# Reshaping a minibinder against a cyclophilin-like domain

Let me begin with the surface that the binder covered. It was a stretch of strands and loops, with hydrophobic side chains toward the middle and charged and polar ones around them. It belonged to our target, a cyclophilin TM1367-like domain-containing protein from an unclassified Devosia, shown here as what may be a single domain.

The target sequence: MKLAIGPHTCTIDLLDDAAPQTVRGITRLLPLETVLGHAKFAGEELIFMIPEMFERENIVGSVAPGDVAYYPDRQTICIFYGDIVPFAKVGLVGKVSSGLDTLRRIGPSLWAQPCNITVSLEA

The starting minibinder, 86 residues long: GFDEEFLKRVLERVAEVRAAYEAGKLSYAEALWEYIQLKFELVDADPAARKVLRGAAFLTLEEAEKSFEELAELVKSGKIKPKDDQ

Backbone model:
Amino acid sequence: MKLAIGPHTCTIDLLDDAAPQTVRGITRLLPLETVLGHAKFAGEELIFMIPEMFERENIVGSVAPGDVAYYPDRQTICIFYGDIVPFAKVGLVGKVSSGLDTLRRIGPSLWAQPCNITVSLEA
Amino acid sequence: GFDEEFLKRVLERVAEVRAAYEAGKLSYAEALWEYIQLKFELVDADPAARKVLRGAAFLTLEEAEKSFEELAELVKSGKIKPKDDQ
């Protein structure tokens, strides 16, 4: 899965084996044009909303930089680019495979200026 | 928590965001992100609001605004009651 964030890109390897229903559901929705914004609470986390609800899969209590999760209560894909203490359990659905350093560099600016993004399947 | 006064403030915020967008004070991304954050506040605060807004697309300003209007109509008609234990 590829995110186009202005002039920047990152790629996310989706966890087909660990979260098969969520990954299949996300894949059906792509390509998607939406907005990437920053989480308002403690942590280095970027968020975009997806237009469908999926049940929790591959639930974890902690995350690491590069982890990508789905949070059904808000219908959000959460991209953790640095240190975070999650306020709730999340379903791990992917891992950033390229562009994590880019996300670390640009992430703080998204607090003030959310960005239009395109989310697509990687060919 | 969610109550009728909170819903009124949410709808006032929706009107403010739309006006700011049309005045060129907010970009499209900024306006849509404000609506998405309003959805987060509603779904975090109230299971009934979460149920109504569940699966809502929020891919455009118009879709987001329509979802907020639908919630308000259900509350006004009495089909959904905000928390009233306050």

Every structure and effect I describe was computed, and none was confirmed by experiment.

At the outset, the binder's second helix lay across target V35, I47, M49, R74 and P114, while a later binder loop reached target L32, P51, M53, E55 and Q75. In each round, a script made substitutions in the reference, meaning the best design up to that point.

## Round 1: L59N

Due to L59N, the predicted interaction was undermined. The binder's loop leucine had rested against target L32 and P51. Asparagine stayed against P51 and formed hydrogen bonds to target Q75 and the backbone of target E52. But the whole pose shifted, rearranging contacts along the second helix, so I could not pin the loss on local chemistry. The starting design remained the reference.

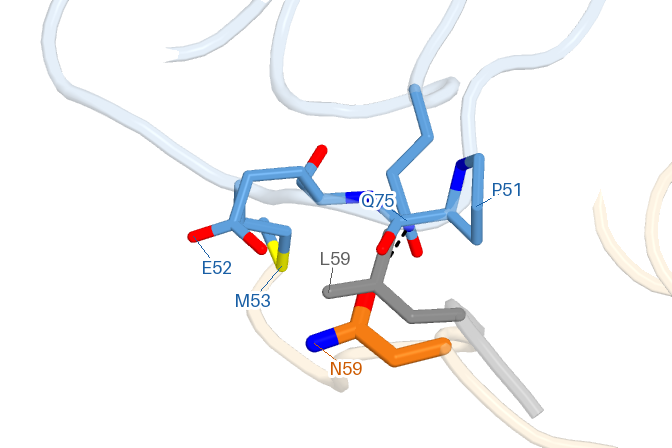
L59N near target P51, E52, M53 and Q75, with the old binder laid onto the new pose, the old side chain in gray, the new one in orange and target residues in blue. The close-ups each come from a single predicted structure, whose polar contacts are dashed; some don't hold up in repeat predictions, and the text doesn't count them.

## Round 2: K39Y

The way I saw it, K39Y was a gain for predicted binding. This lysine in the second helix had touched target M49 and hydrogen-bonded to target Q75. Tyrosine gave up that bond but kept M49, leaned against target R74 and hydrogen-bonded to its backbone. A ring with a polar tip plausibly suited a spot between a methionine and an arginine better than another positive charge did. Y39 was carried forward.

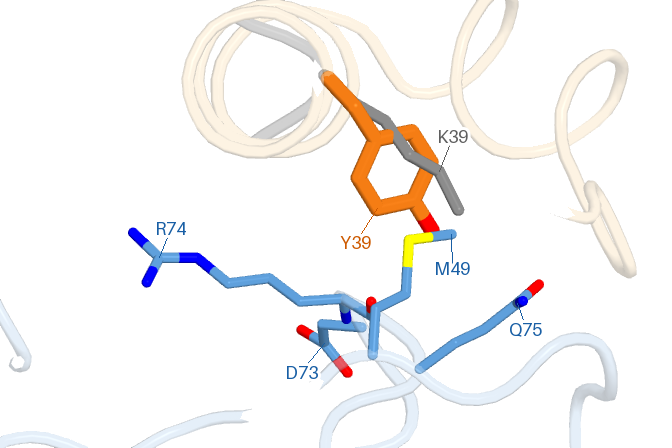
K39Y with target M49, D73, R74 and Q75.

## Round 3: F40L and A56E

Per the model, binding after F40L and A56E moved sharply downward from the reference. Binder F40, in the second helix, had spanned target I47, R74 and T76, whereas leucine reached only R74. In the loop, glutamate at 56 met target P51 and hydrogen-bonded to Q75, as the alanine's backbone had done. Nearby, binder R54 lost its hold on target M53 and E55. The missing ring or the disturbed loop could have been responsible, and both substitutions were dropped.

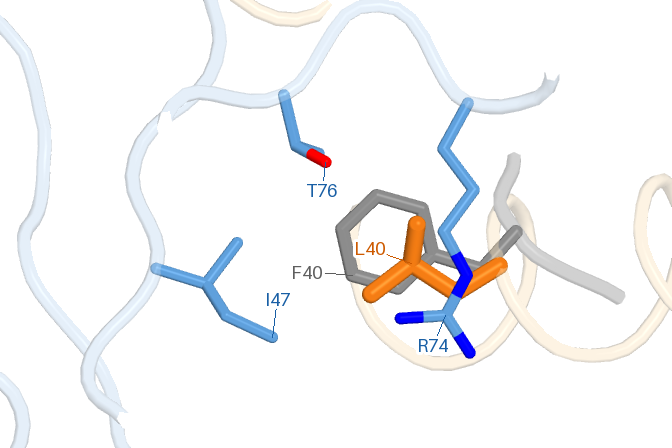
F40L with target I47, R74 and T76.

## Round 4: L32F

Due to L32F, the modelled interaction was weakened. From the binder's second helix, phenylalanine touched target V35 just as leucine had. Binder A29 and Q37 picked up contacts, but the backbone hydrogen bond from binder A56 to target Q75 disappeared. Perhaps the ring changed how the binder sat without finding a new partner of its own. Leucine stayed.

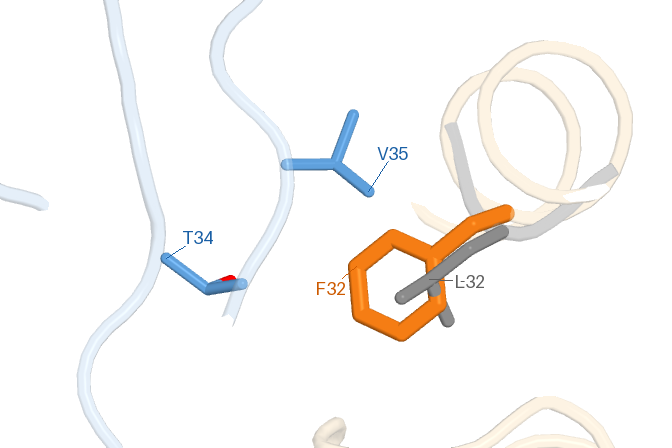
L32F with target T34 and V35.

## Round 5: W33T

As I read it, W33T was a large loss for predicted binding. The binder's tryptophan had stretched from the second helix across target V35, G37, I47 and P114, and threonine reached only P114. Glycine has no side chain, so it leaves room for a broad ring to lie close to the strand. Threonine was presumably too small to cover that patch, and tryptophan was kept.

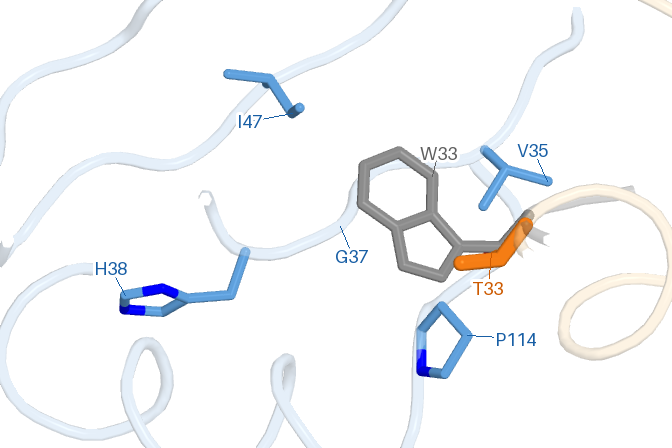
W33T with target V35, G37, H38, I47 and P114.

## Round 6: V43N and F58L

In the model, V43N with F58L moved binding downward relative to the reference. Binder position 43, in the second helix, traded its packing against target R74 for a hydrogen bond to the backbone of target D73. Leucine at loop position 58 still touched target M49.

Elsewhere, binder Y39 and A56 lost their hydrogen bonds, and binder R50 lost a salt bridge to D73. The new bond apparently did not cover those costs, though I could not divide the blame between the substitutions. Neither was kept.

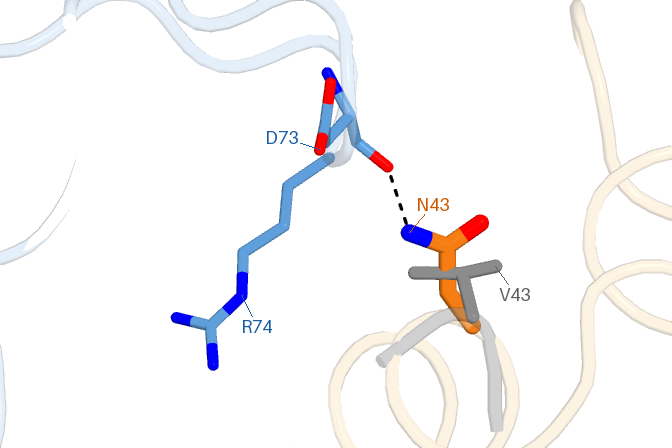
V43N with target D73 and R74.

## Round 7: V52A and L59N

Due to V52A and L59N together, the predicted interaction was reinforced. Position 52, in the binder's third helix, made no lasting contact with the target as either residue. Asparagine at 59 gave up the leucine's contacts with target L32 and P51 and hydrogen-bonded to the backbone of target E33. Binder A29 also met target C115.

Recall that L59N had lost ground in the first round, where it found different partners. Now it had both Y39 and A52 for company, and either might have changed how the loop settled. The pair entered the reference with the credit shared.

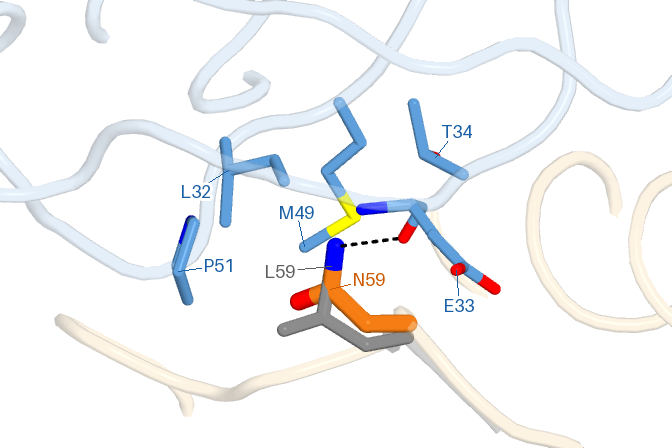
L59N with target L32, E33, T34, M49 and P51.

## Round 8: L53Y

To my eye, L53Y was a loss for computed binding. Leucine and tyrosine alike only grazed target Q75 from the binder's third helix. Further off, binder W33 picked up target I47, while binder I36 lost target M49. The contacts at 53 did not explain the result, and the reference stood.

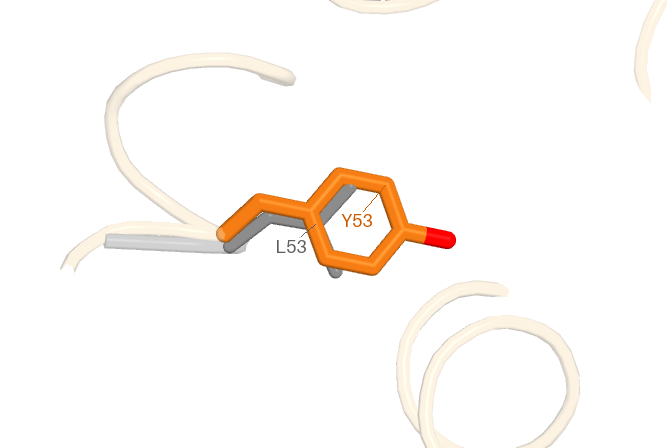
L53Y, with no target residue close enough to be drawn.

## Round 9: S27D and D84E

Per the model, binding after S27D and D84E moved neither up nor down to speak of. Both lay in binder loops with no regular contact with the target. Aspartate at 27 gained a hydrogen bond to target Q113, which binder E30 now also touched, while position 84 stayed out of contact. The pair was not retained.

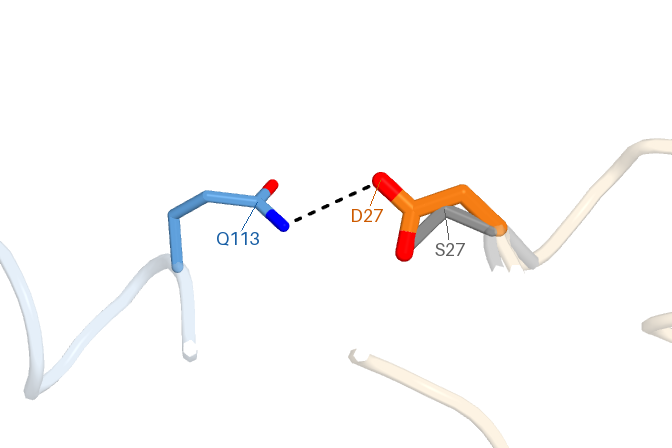
S27D with target Q113.

## Round 10: A29P and A57N

With A29P and A57N, the predicted interaction was essentially undisturbed. Proline, early in the binder's second helix, kept the alanine's contact with target C115 and added N116. Asparagine in the loop settled against target P51, which alanine had only brushed, but binder N59 lost its bond to the target E33 backbone. Small gains and losses may have cancelled, and the reference was unchanged.

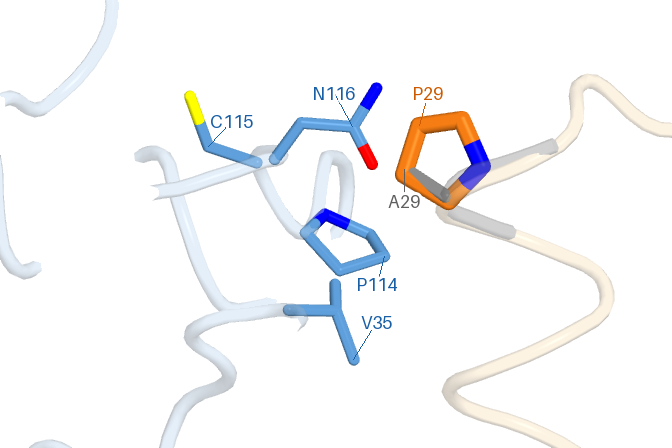
A29P with target V35, P114, C115 and N116.

## Round 11: S27D

The way I saw it, S27D alone was a non-event for predicted binding. The binder's loop aspartate again hydrogen-bonded to target Q113, where serine had had no steady partner. Bonds at the edge of an interface compete with water, which may be why this one bought so little. Serine stayed.

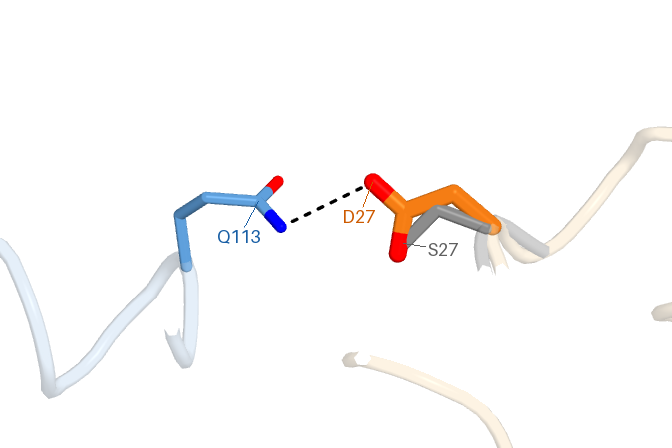
S27D with target Q113.

## Round 12: W33T and R50H

Modelled binding after W33T and R50H fell far below the reference. Threonine again lost target V35 and G37, retaining only P114. In the binder's third helix, histidine at 50 stayed against target D73 but replaced the arginine's salt bridge with a hydrogen bond to that residue's backbone. Binder Y39 and V43 also lost contacts with target R74.

W33T alone had already been very costly, so it could have accounted for this drop, leaving the histidine's effect unknown. Both were discarded.

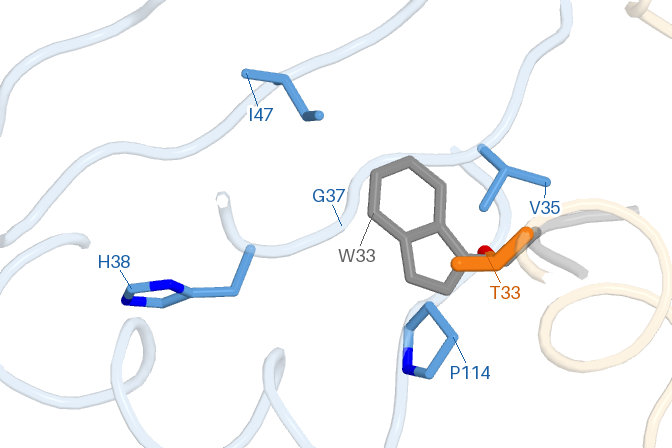
W33T with target V35, G37, H38, I47 and P114.

## Round 13: A29S and W33L

Due to A29S and W33L, the predicted interaction was badly undermined. Serine at binder 29 kept target C115, added P114 and hydrogen-bonded to the N116 backbone. Leucine at binder 33 held target G37 and P114 but fell short of V35, and binder Y39 lost its hydrogen bond. I suspected that even a hydrophobic replacement lacked the tryptophan's breadth, although the leucine was never tested alone. Neither went forward.

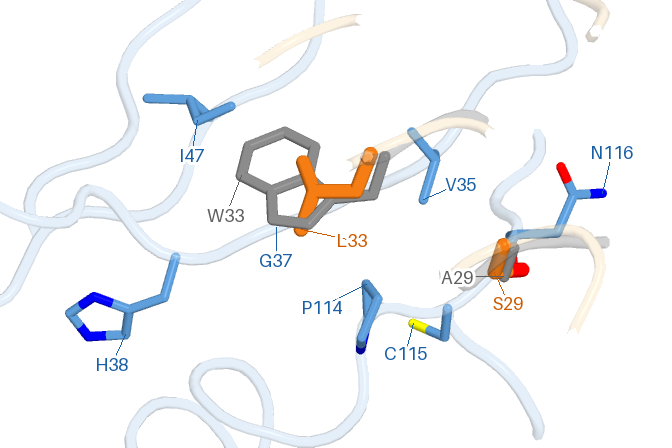
W33L and A29S with target V35, G37, H38, I47, P114, C115 and N116.

## Round 14: A29P

In my reading, A29P by itself made no real difference to predicted binding. The binder's proline once more added target N116 to the contact with C115. Proline is often tolerated near the start of a helix, which may explain why it did no harm. Alanine remained.

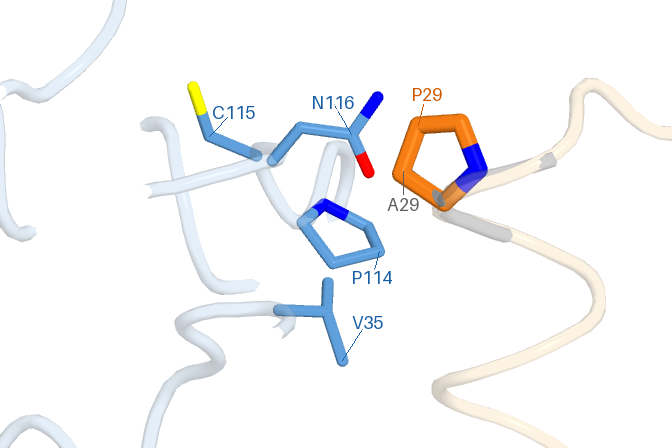
A29P with target V35, P114, C115 and N116.

## Round 15: L32G and A56L

Per the model, L32G with A56L sent binding steeply downward from the reference. Glycine at binder 32 scarcely reached target V35, against which leucine had rested. Leucine at binder 56 met target M49, but the backbone bond to Q75 was gone. Binder I36 lost M49, and binder N59 lost target E33. Glycine may have loosened the helix, or leucine may have crowded the loop. Both were set aside.

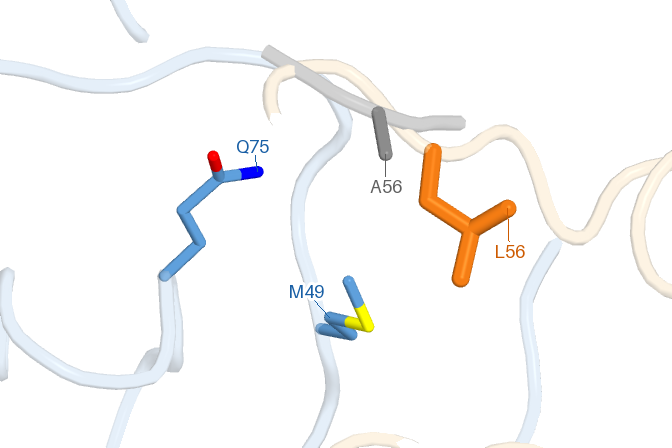
A56L with target M49 and Q75.

## Round 16: E30S

Under E30S, the computed interaction was largely undisturbed. Glutamate in the binder's second helix had leaned on target P114, which serine only skimmed. Binder R54 lost its salt bridge to target E55, and binder W33 gained target I47. The glutamate's contact seemed dispensable, but serine offered no advantage and was not kept.

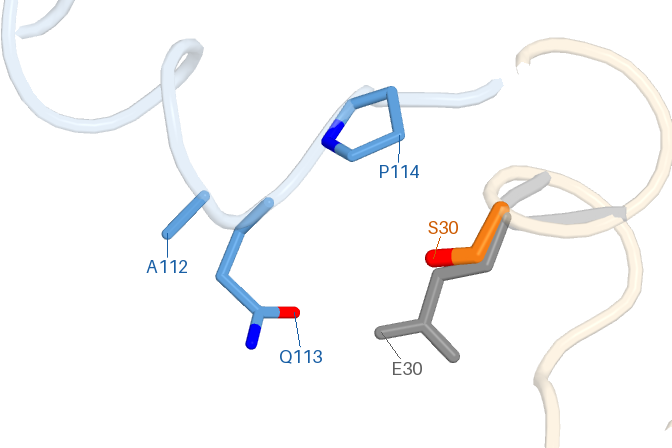
E30S with target A112, Q113 and P114.

## What the target wanted

The best design was the one from round 7, carrying K39Y, V52A and L59N. It was predicted to bind far better than the start, and the model was confident in its interface.

The final sequence: GFDEEFLKRVLERVAEVRAAYEAGKLSYAEALWEYIQLYFELVDADPAARKALRGAAFNTLEEAEKSFEELAELVKSGKIKPKDDQ

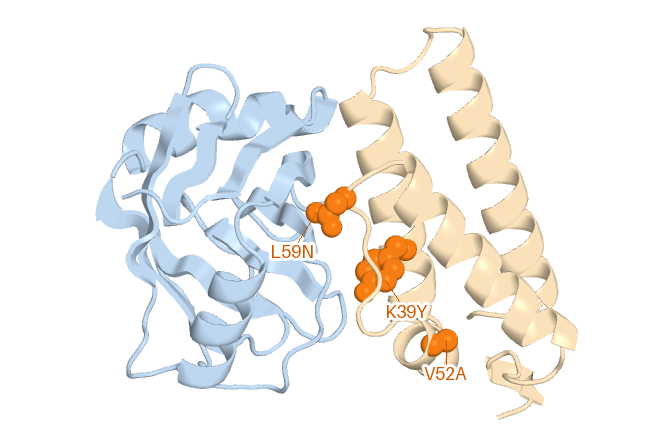
The whole final complex, with the target in pale blue, the binder in pale orange and the side chains that differ from the start as orange spheres.

Above all, the predictions favored a broad tryptophan at binder 33, over target V35, G37 and P114. They preferred tyrosine to lysine at 39, between target M49 and R74, and a medium-sized leucine at 32 against target V35. Binder I36 and F58 covered M49, while F40 and V43 lay along R74, although the evidence for keeping 40, 43 and 58 came only from paired substitutions.

Around that core, the favored design set binder D44, R50 and R54 opposite the complementary charges of target R74, D73 and E55. The backbone of binder G55 and A56 bonded to target Q75, and both designs with a larger residue at 56 fared poorly, each alongside another change. Binder N59 was favored only in the company of Y39 and A52.

What the predictions argued against was shrinking the aromatics at 33 and probably 40, or putting rings at 32 and 53. They were largely indifferent to the lone changes at 27, 29 and 30, so extra contacts on that rim mattered much less than keeping the hydrophobic center covered.